# Mutating a nanobody against a LytTR-type domain

The target, an HTH LytTR-type domain-containing protein from Spirosomataceae: MKSMETIKLGGRMVAQPHDLIALKADMNYTTIIFRNGTRKIVATTLKKLEQRLEPFGFYRTHKNAMVNVDDVKGLVRRGNCVSVTLKNKQQFEVSRRRLEALEVLLQK

The starting nanobody: QVQLQESGGGLVQAGGSLRLSCVASGRVSAPYYNVWFRQAPGKERKFVAAIDEVGTQYAESVKGRFTISRDNAKNTVHLQMNSLKPEDTAVYYCHSDGVGTFDTYWGKGTQVTVSS

Predicted complex (target, then binder):
């Protein structure tokens, strides 16, 4: 269990990756969603956070969203759009380019 | 499905105070997370303050002068702005982040003008 490793989120904020469930880009900021329901906003780009979090089981589903794969409950398809549903019932869009790899990840 | 309406902006002299309000209507869902942003003339929209169920977060430039608070019974968020400076002049926008990337809501903004 890798419970002691921390990553930088931005400013003076650090966190253990398993405390995070999802990240969203919102203009020039990233909103970080914690497992306990807390949200924090940082100036660090989603691209930089992706590089830091990818080794810890995070997947960039969309240019503006990244999720902890351990928290994915399933996929929802609505017309042309596909979204991932997390265990906390939040939904995040999955871009067409990212869908195939995500489906492989979710199959185990 | 959520509408946000800001109020409380206006013209104030440097050193003065204003209290902004943001009322949410429609289907407001948990988790309840609200952010204030501001946009000065010719500048990018910038983070000011945020509140969730656990605590608050402030931009460094406003710490100690601004206070964000929430009245859950009225679905209203307030931004108390004290010791205002001309650099605080901006359109202030209320923002709420609902569920996932599809649920991003913005108010129309309220102008705050701080004269020297």
């Amino acid at each position: 269990m890798k419970s002691m490793e921390t990553i930088k989120l931005g400013g003076r904020m650090v966190a253990q990756p398993h405390d995070l469930i999802a990240l969203k880009a919102d203009m020039n900021y990233t909103t970080i969603i914690f497992r306990n329901g807390t949200r924090k906003i940082v100036a660090t780009t989603l691209k930089k956070l992706e590089q830091r979090l990818e080794p810890f089981g995070f997947y960039r589903t969309h240019k503006n969203a990244m999720v902890n794969v351990d928290d994915v409950k399933g996929l929802v398809r609505r017309g042309n759009c596909v979204s991932v549903t997390l265990k906390n019932k939040q939904q995040f869009e999955v871009s067409r380019r990212r869908l195939e790899a995500l489906e492989v990840l979710l199959q185990k | 499905q959520v509408q946000l309406q800001e109020s409380g902006g206006g013209l104030v002299q440097a050193g003065g105070s204003l209290r902004l309000s943001c009322v949410a209507s429609g289907r407001v869902s948990a988790p309840y997370y609200n952010v204030w942003f501001r946009q000065a003339p010719g500048k990018e929209r910038k983070f000011v303050a945020a509140i969730d169920e656990v605590g608050t977060q402030y931009a460094e430039s406003v710490k100690g002068r601004f206070t964000i608070s929430r009245d859950n019974a009225k679905n209203t968020v307030h931004l108390q702005m004290n010791s205002l400076k001309p650099e605080d002049t901006a359109v202030y926008y209320c923002h709420s982040d609902g569920v996932g990337t599809f649920d991003t809501y913005w108010g129309k903004g309220t102008q705050v003008t701080v004269s020297s």

The site consists mainly of target strands bearing Lys24, Asp26, Tyr29, Thr31 and Thr38 through Ile41, with Met27 and Asn28 in a loop. Both the nanobody's framework and its CDR loops meet this surface. Numbering is sequential along each chain.

Every structure is predicted, and every verdict on binding comes from scoring those structures, with nothing measured. Each round mutates the parent, the best binder so far.

## Round 1

Problem: Binder Gln57 packs on target Ile41 and hydrogen-bonds to its backbone, while binder Phe102 rests on target Glu93. What do Gln57→Val and Phe102→Ser do?

Solution: The pair is predicted to be very harmful and is discarded. No reliable pose emerges. Valine's lack of a polar side chain may matter, but so may the lost ring.

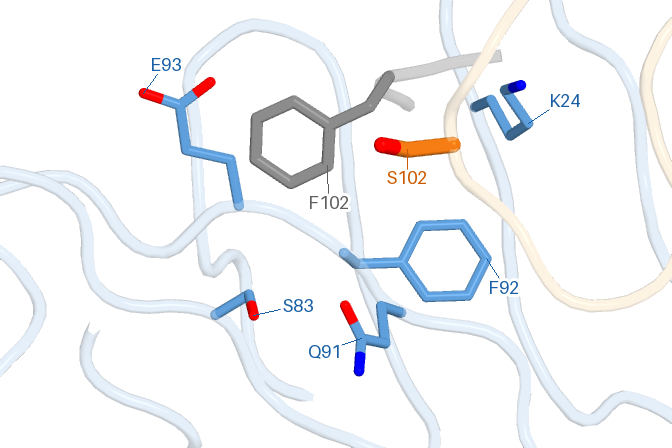
Phe102→Ser overlaid on the parent's pose near target Gln91, Phe92 and Glu93, with the old side chain gray, the new orange and the target's residues blue. In every panel, a dashed line is a polar contact in that particular model; the description keeps to bonds found in a majority of the models.

## Round 2

Problem: In CDR3, Thr101 makes a backbone hydrogen bond with target Gln91 and packs on Phe92. How does Thr101→Ser fare?

Solution: It is predicted to be harmless, with no gain, so the parent stays. Serine only grazes target Lys24 and Gln91, suggesting that threonine's contacts contribute little.

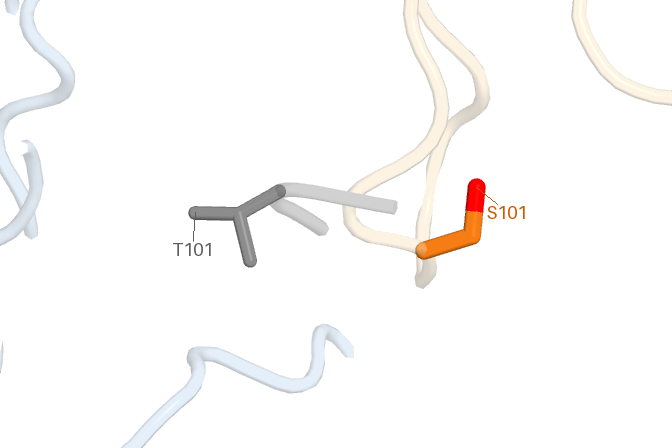
Thr101→Ser, with no target residue near enough to draw.

## Round 3

Problem: Binder Phe102 lies against target Glu93, and binder Thr104 brushes target Lys24. What follows from Phe102→Tyr and Thr104→Val?

Solution: The score is about level, and neither is kept. Tyrosine still packs on Glu93, and valine brushes target Asp26, so the interface seems scarcely altered.

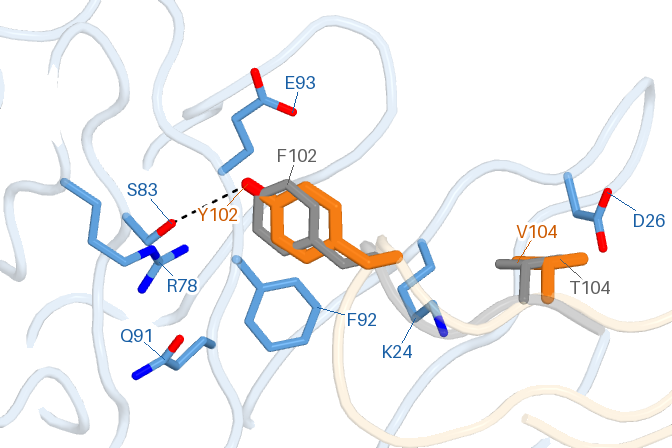
Phe102→Tyr and Thr104→Val near target Lys24, Asp26 and Glu93.

## Round 4

Problem: In CDR1, Tyr33 packs on target Thr31 and Arg39. What happens when Tyr33→Phe removes its hydroxyl?

Solution: The mutation is predicted to be helpful and enters the parent. Phenylalanine keeps both contacts and adds target Ile41, probably because the ring can now settle against that nonpolar side chain.

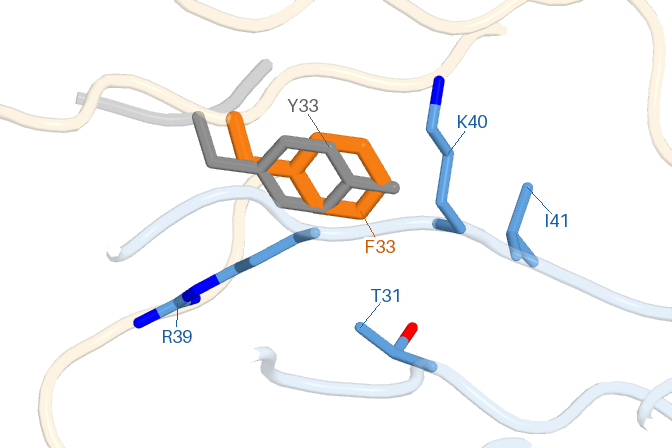
Tyr33→Phe beside target Thr31, Arg39 and Ile41.

## Round 5

Problem: In CDR2, Ala50 just reaches target Ile41. What is the effect of Ala50→Glu?

Solution: The variant is far inferior by the score and is dropped. With no dependable pose, we can only infer that a larger, charged side chain fits badly beside hydrophobic Ile41.

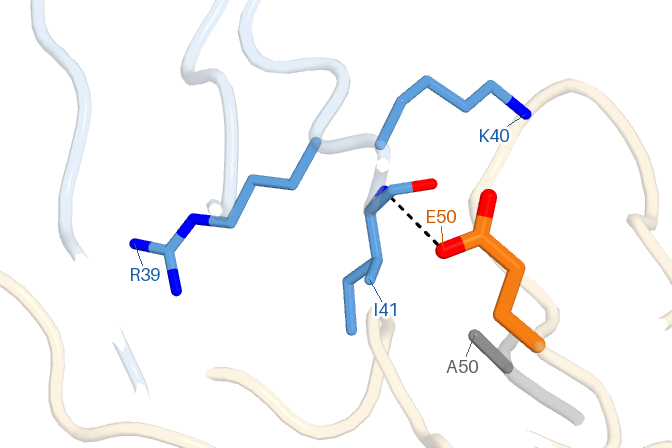
Ala50→Glu near target Arg39, Lys40 and Ile41.

## Round 6

Problem: Binder His95 packs on and hydrogen-bonds to target Asp26. Binder Glu53 has no stable partner, Val54 grazes target Thr38, and Val99 grazes target Gln90 and Gln91. How do Glu53→Tyr, Val54→Gly, His95→Arg and Val99→Thr fare together?

Solution: Superior by the score, this becomes the parent. Arg95 forms a salt bridge with Asp26 and a hydrogen bond to target Thr31, while the other three touch little or nothing. Charge pairing is a plausible reason, though no mutation is tested alone.

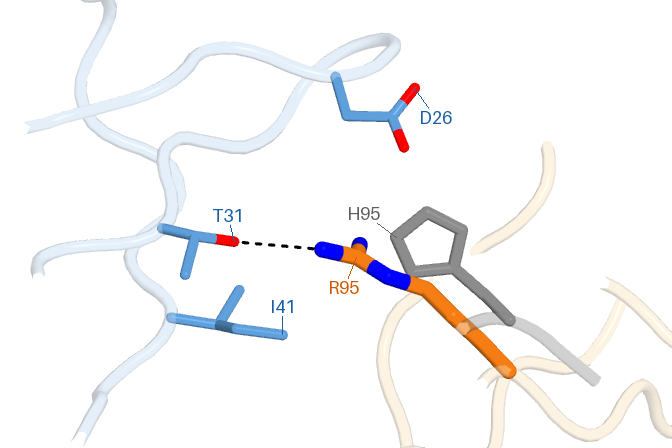
His95→Arg with target Asp26, Thr31 and Ile41.

## Round 7

Problem: Binder Phe33 contacts target Thr31, Arg39 and Ile41. Binder Asp52 packs on target Thr38 and hydrogen-bonds to the Arg39 backbone. What do Phe33→His and Asp52→His bring?

Solution: They are predicted to be very harmful, and the parent stands. His33 loses Thr31. His52 packs on Thr38 and Arg39, but its hydrogen bond shifts to the backbone of target Gly37. Losing the original bond, or an acid near Arg39, may be costly.

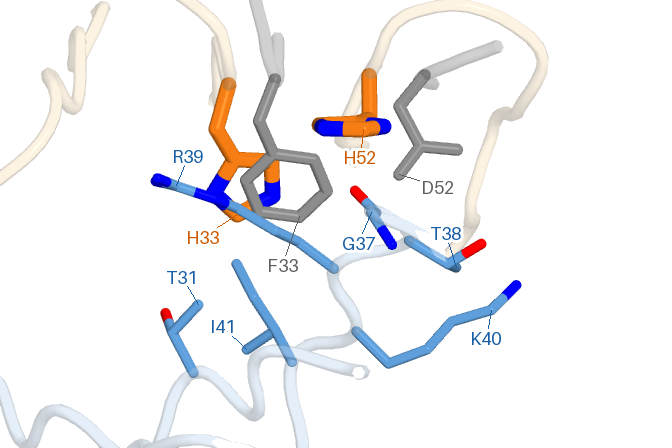
Phe33→His and Asp52→His near target Thr31, Gly37, Thr38, Arg39 and Ile41.

## Round 8

Problem: Binder Phe33 again spans target Thr31, Arg39 and Ile41, and binder Gly98 skims Arg39. What about Phe33→Leu with Gly98→Lys?

Solution: This pair is far inferior by the score and is set aside. Leucine retains only Arg39, and lysine finds no lasting partner. Reduced packing could be responsible, as could a positive charge near the target's arginine.

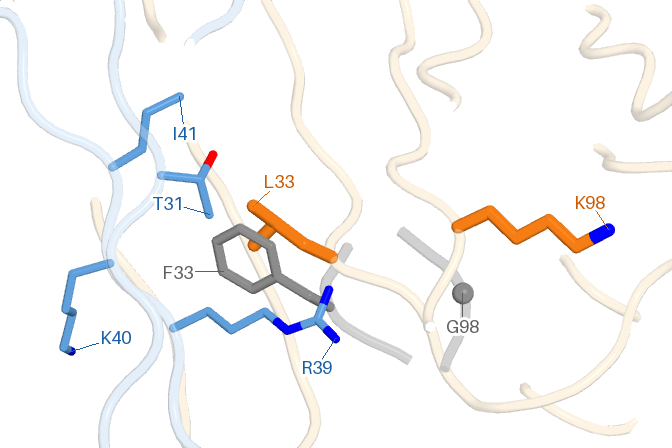
Phe33→Leu and Gly98→Lys near target Thr31, Arg39 and Ile41.

## Round 9

Problem: Binder Phe33 has the same three partners, and binder Arg95 engages target Asp26 and Thr31. How does Phe33→Leu do alongside Arg95→Lys?

Solution: The combination is predicted to be harmful, so the parent remains. Lysine preserves the Asp26 salt bridge but not the Thr31 hydrogen bond. Leucine again holds only target Arg39, hinting that a flat ring suits position 33 better.

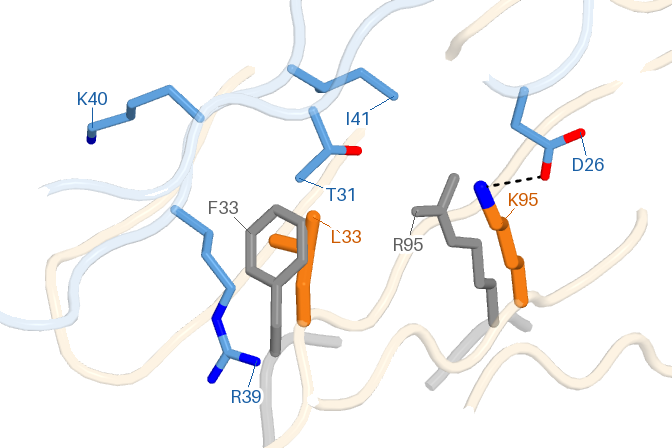
Phe33→Leu and Arg95→Lys near target Asp26, Thr31, Arg39 and Ile41.

## Round 10

Problem: Binder Asp97, initially salt-bridged to target Lys24 and Arg39, now only brushes Thr31 and Arg39. Binder Gly98 skims Arg39 too. What do Asp97→Glu and Gly98→His change?

Solution: Predicted to be helpful, both are carried forward. Glu97 bridges to Lys24 and Arg39, while His98 has no steady partner. Glutamate's extra reach likely matters, although it is not isolated. Binder Phe33 and Arg95 both let go of Thr31, so those contacts appear dispensable.

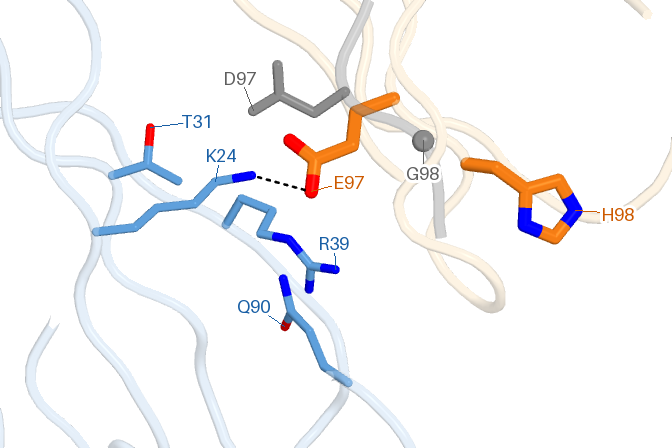
Asp97→Glu and Gly98→His near target Lys24, Thr31 and Arg39.

## Round 11

Problem: Binder Arg95 and Glu97 hold the salt bridges, Gly54 grazes target Thr38, and Phe102 packs on target Arg39 and Gln90. What results from Gly54→Tyr, Arg95→Leu, Glu97→Asn and Phe102→Met?

Solution: The variant is far inferior by the score and goes no further. Tyr54 gains contacts along target Asn36 to Thr38, and Met102 reaches target Lys24, Ile33, Arg39 and Phe92. But Leu95 and Asn97 make only glancing contact, and the added packing apparently cannot replace the salt bridges.

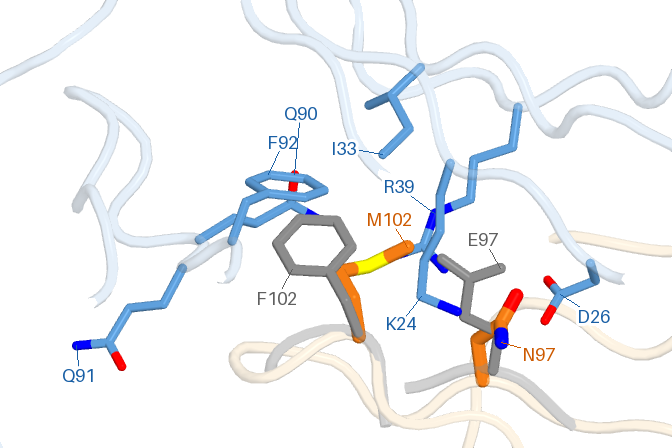
Phe102→Met and Glu97→Asn near target Lys24, Ile33, Arg39 and Phe92.

## Round 12

Problem: Binder Val35 packs on target Ile41, and binder Tyr53 now packs on target Thr38 and hydrogen-bonds to the Asn36 backbone. Binder Arg95 pairs with target Asp26, and Phe102 lies on target Arg39 and Gln90. How do Val35→Arg, Tyr53→Ala, Arg95→Tyr and Phe102→His fare?

Solution: The set is predicted to be very harmful and is not adopted. Arg35 takes over the Asp26 salt bridge, Tyr95 hydrogen-bonds to Asp26, and His102 shifts to target Lys24, Gln91 and Phe92. Ala53 loses touch, and binder Phe37 leaves target Met27. Supplying the charge from another position may disturb the surrounding fit.

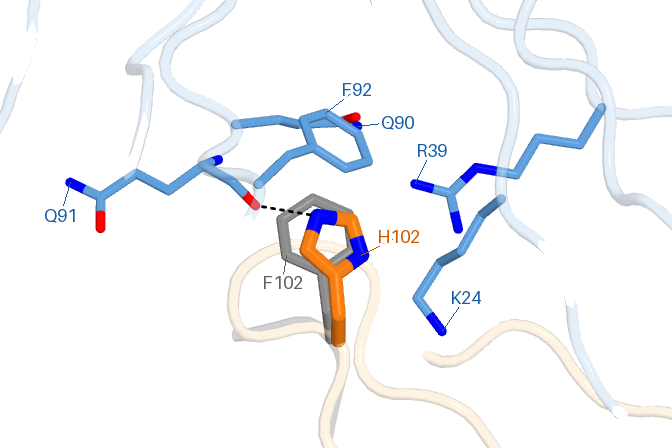
Phe102→His near target Lys24, Gln91 and Phe92.

## Round 13

Problem: Binder Tyr53 holds target Asn36 and Thr38, while binder Gly54 hardly meets Thr38. What comes of Tyr53→Leu and Gly54→Ile?

Solution: The pair is predicted to be harmless but no better, leaving the parent unchanged. Leu53 makes no steady contact, whereas Ile54 packs on target Asn36, Gly37 and Thr38. One position seems to compensate for the other.

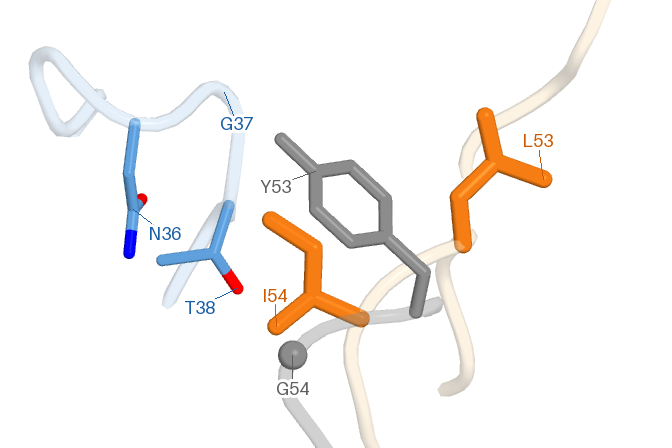
Tyr53→Leu and Gly54→Ile beside target Asn36, Gly37 and Thr38.

## Round 14

Problem: Binder Phe33 packs on target Arg39 and Ile41, and binder Phe102 on target Arg39 and Gln90. What do Phe33→His and Phe102→Gly do?

Solution: The variant is superior by the score and replaces the parent. His33 keeps both partners, and Gly102 only skims its two, so the contacts do not explain the gain. Histidine's tolerance here points to Asp52→His as the trouble in round 7, although the parents differ.

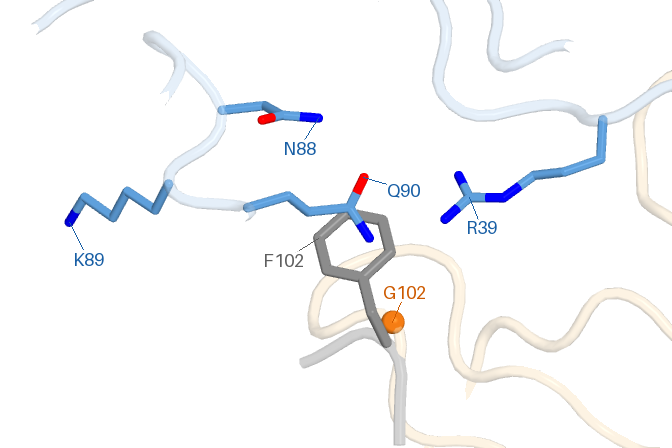
Phe102→Gly near target Arg39 and Gln90.

## Round 15

Problem: Binder Gly54 grazes target Thr38 and Lys40. Binder Thr99 packs on target Arg39 and hydrogen-bonds to it through its own backbone. How do Gly54→Lys and Thr99→Ser compare?

Solution: They are predicted to be harmful and are left out. Lys54 packs on Thr38, and Ser99 keeps the hydrogen bond but loses the packing. Either the missing methyl group or a positive charge near Lys40 could be the cause.

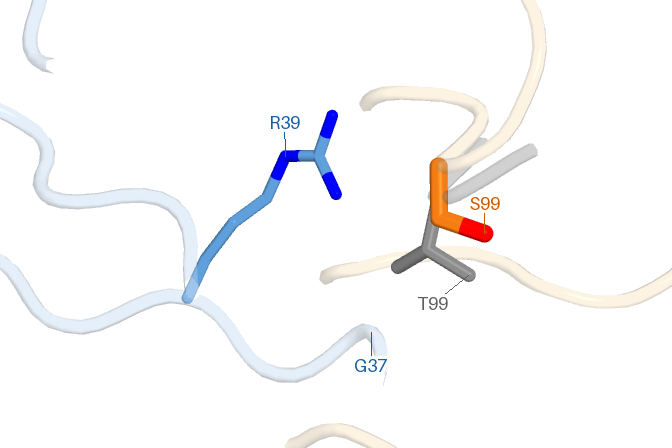
Thr99→Ser near target Gly37 and Arg39.

## Round 16

Problem: Binder Gln57 packs on target Lys40 and Ile41 and hydrogen-bonds to the Ile41 backbone, while binder Arg95 pairs with target Asp26. What follows from Gln57→Trp and Arg95→Asn?

Solution: The result is far inferior by the score, and the parent is retained. No trustworthy pose is found. Tryptophan may not fit glutamine's place and asparagine cannot form the salt bridge, but their effects cannot be separated.

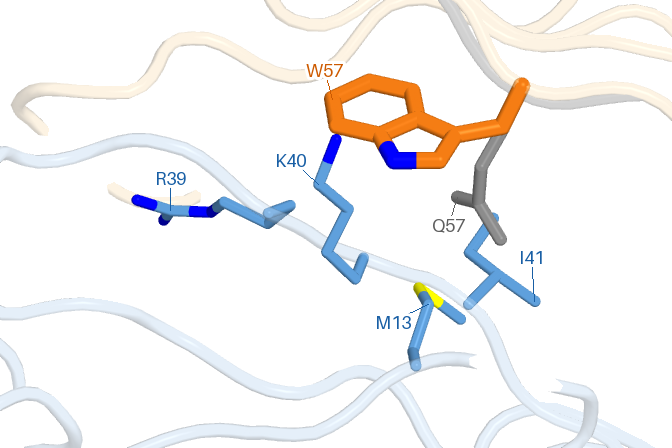
Gln57→Trp overlaid on the parent's pose near target Met13, Lys40 and Ile41.

## What the target wants

The best design overall comes from round 14: QVQLQESGGGLVQAGGSLRLSCVASGRVSAPYHNVWFRQAPGKERKFVAAIDYGGTQYAESVKGRFTISRDNAKNTVHLQMNSLKPEDTAVYYCRSEHTGTGDTYWGKGTQVTVSS

It carries Tyr33→His, Glu53→Tyr, Val54→Gly, His95→Arg, Asp97→Glu, Gly98→His, Val99→Thr and Phe102→Gly. It is far superior to the start by the score, and its interface is confidently predicted.

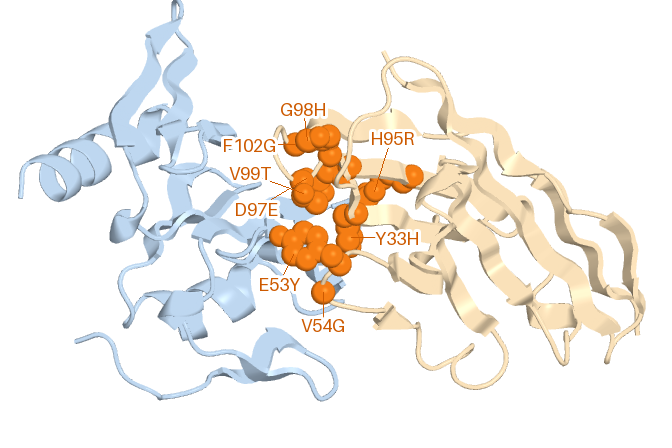
The final complex, with the target pale blue, the binder pale orange and side chains that differ from the start as orange spheres.

The predictions favor complementary charges in CDR3: arginine at binder position 95 for target Asp26, and glutamate at 97 for target Lys24 and Arg39. They favor a flat ring, phenylalanine or histidine, at 33 against target Arg39 and Ile41. The polar side chains of binder Asp52 and Gln57 hold the target's strand backbone, supported by Tyr53 at target Asn36 and Thr38, and by Thr99 at Arg39.

Framework Phe37, Glu44, Arg45, Phe47 and Trp106 cover target Met27 through Tyr29, though none is tested by mutation. Position 102 needs no bulky side chain.

The predictions disfavor glutamate at binder position 50. Less certainly, because these mutations come in combinations, they disfavor leucine at 33, lysine at 54 or 98, losing the charge at 95 or 97, and replacing Asp52 or Gln57.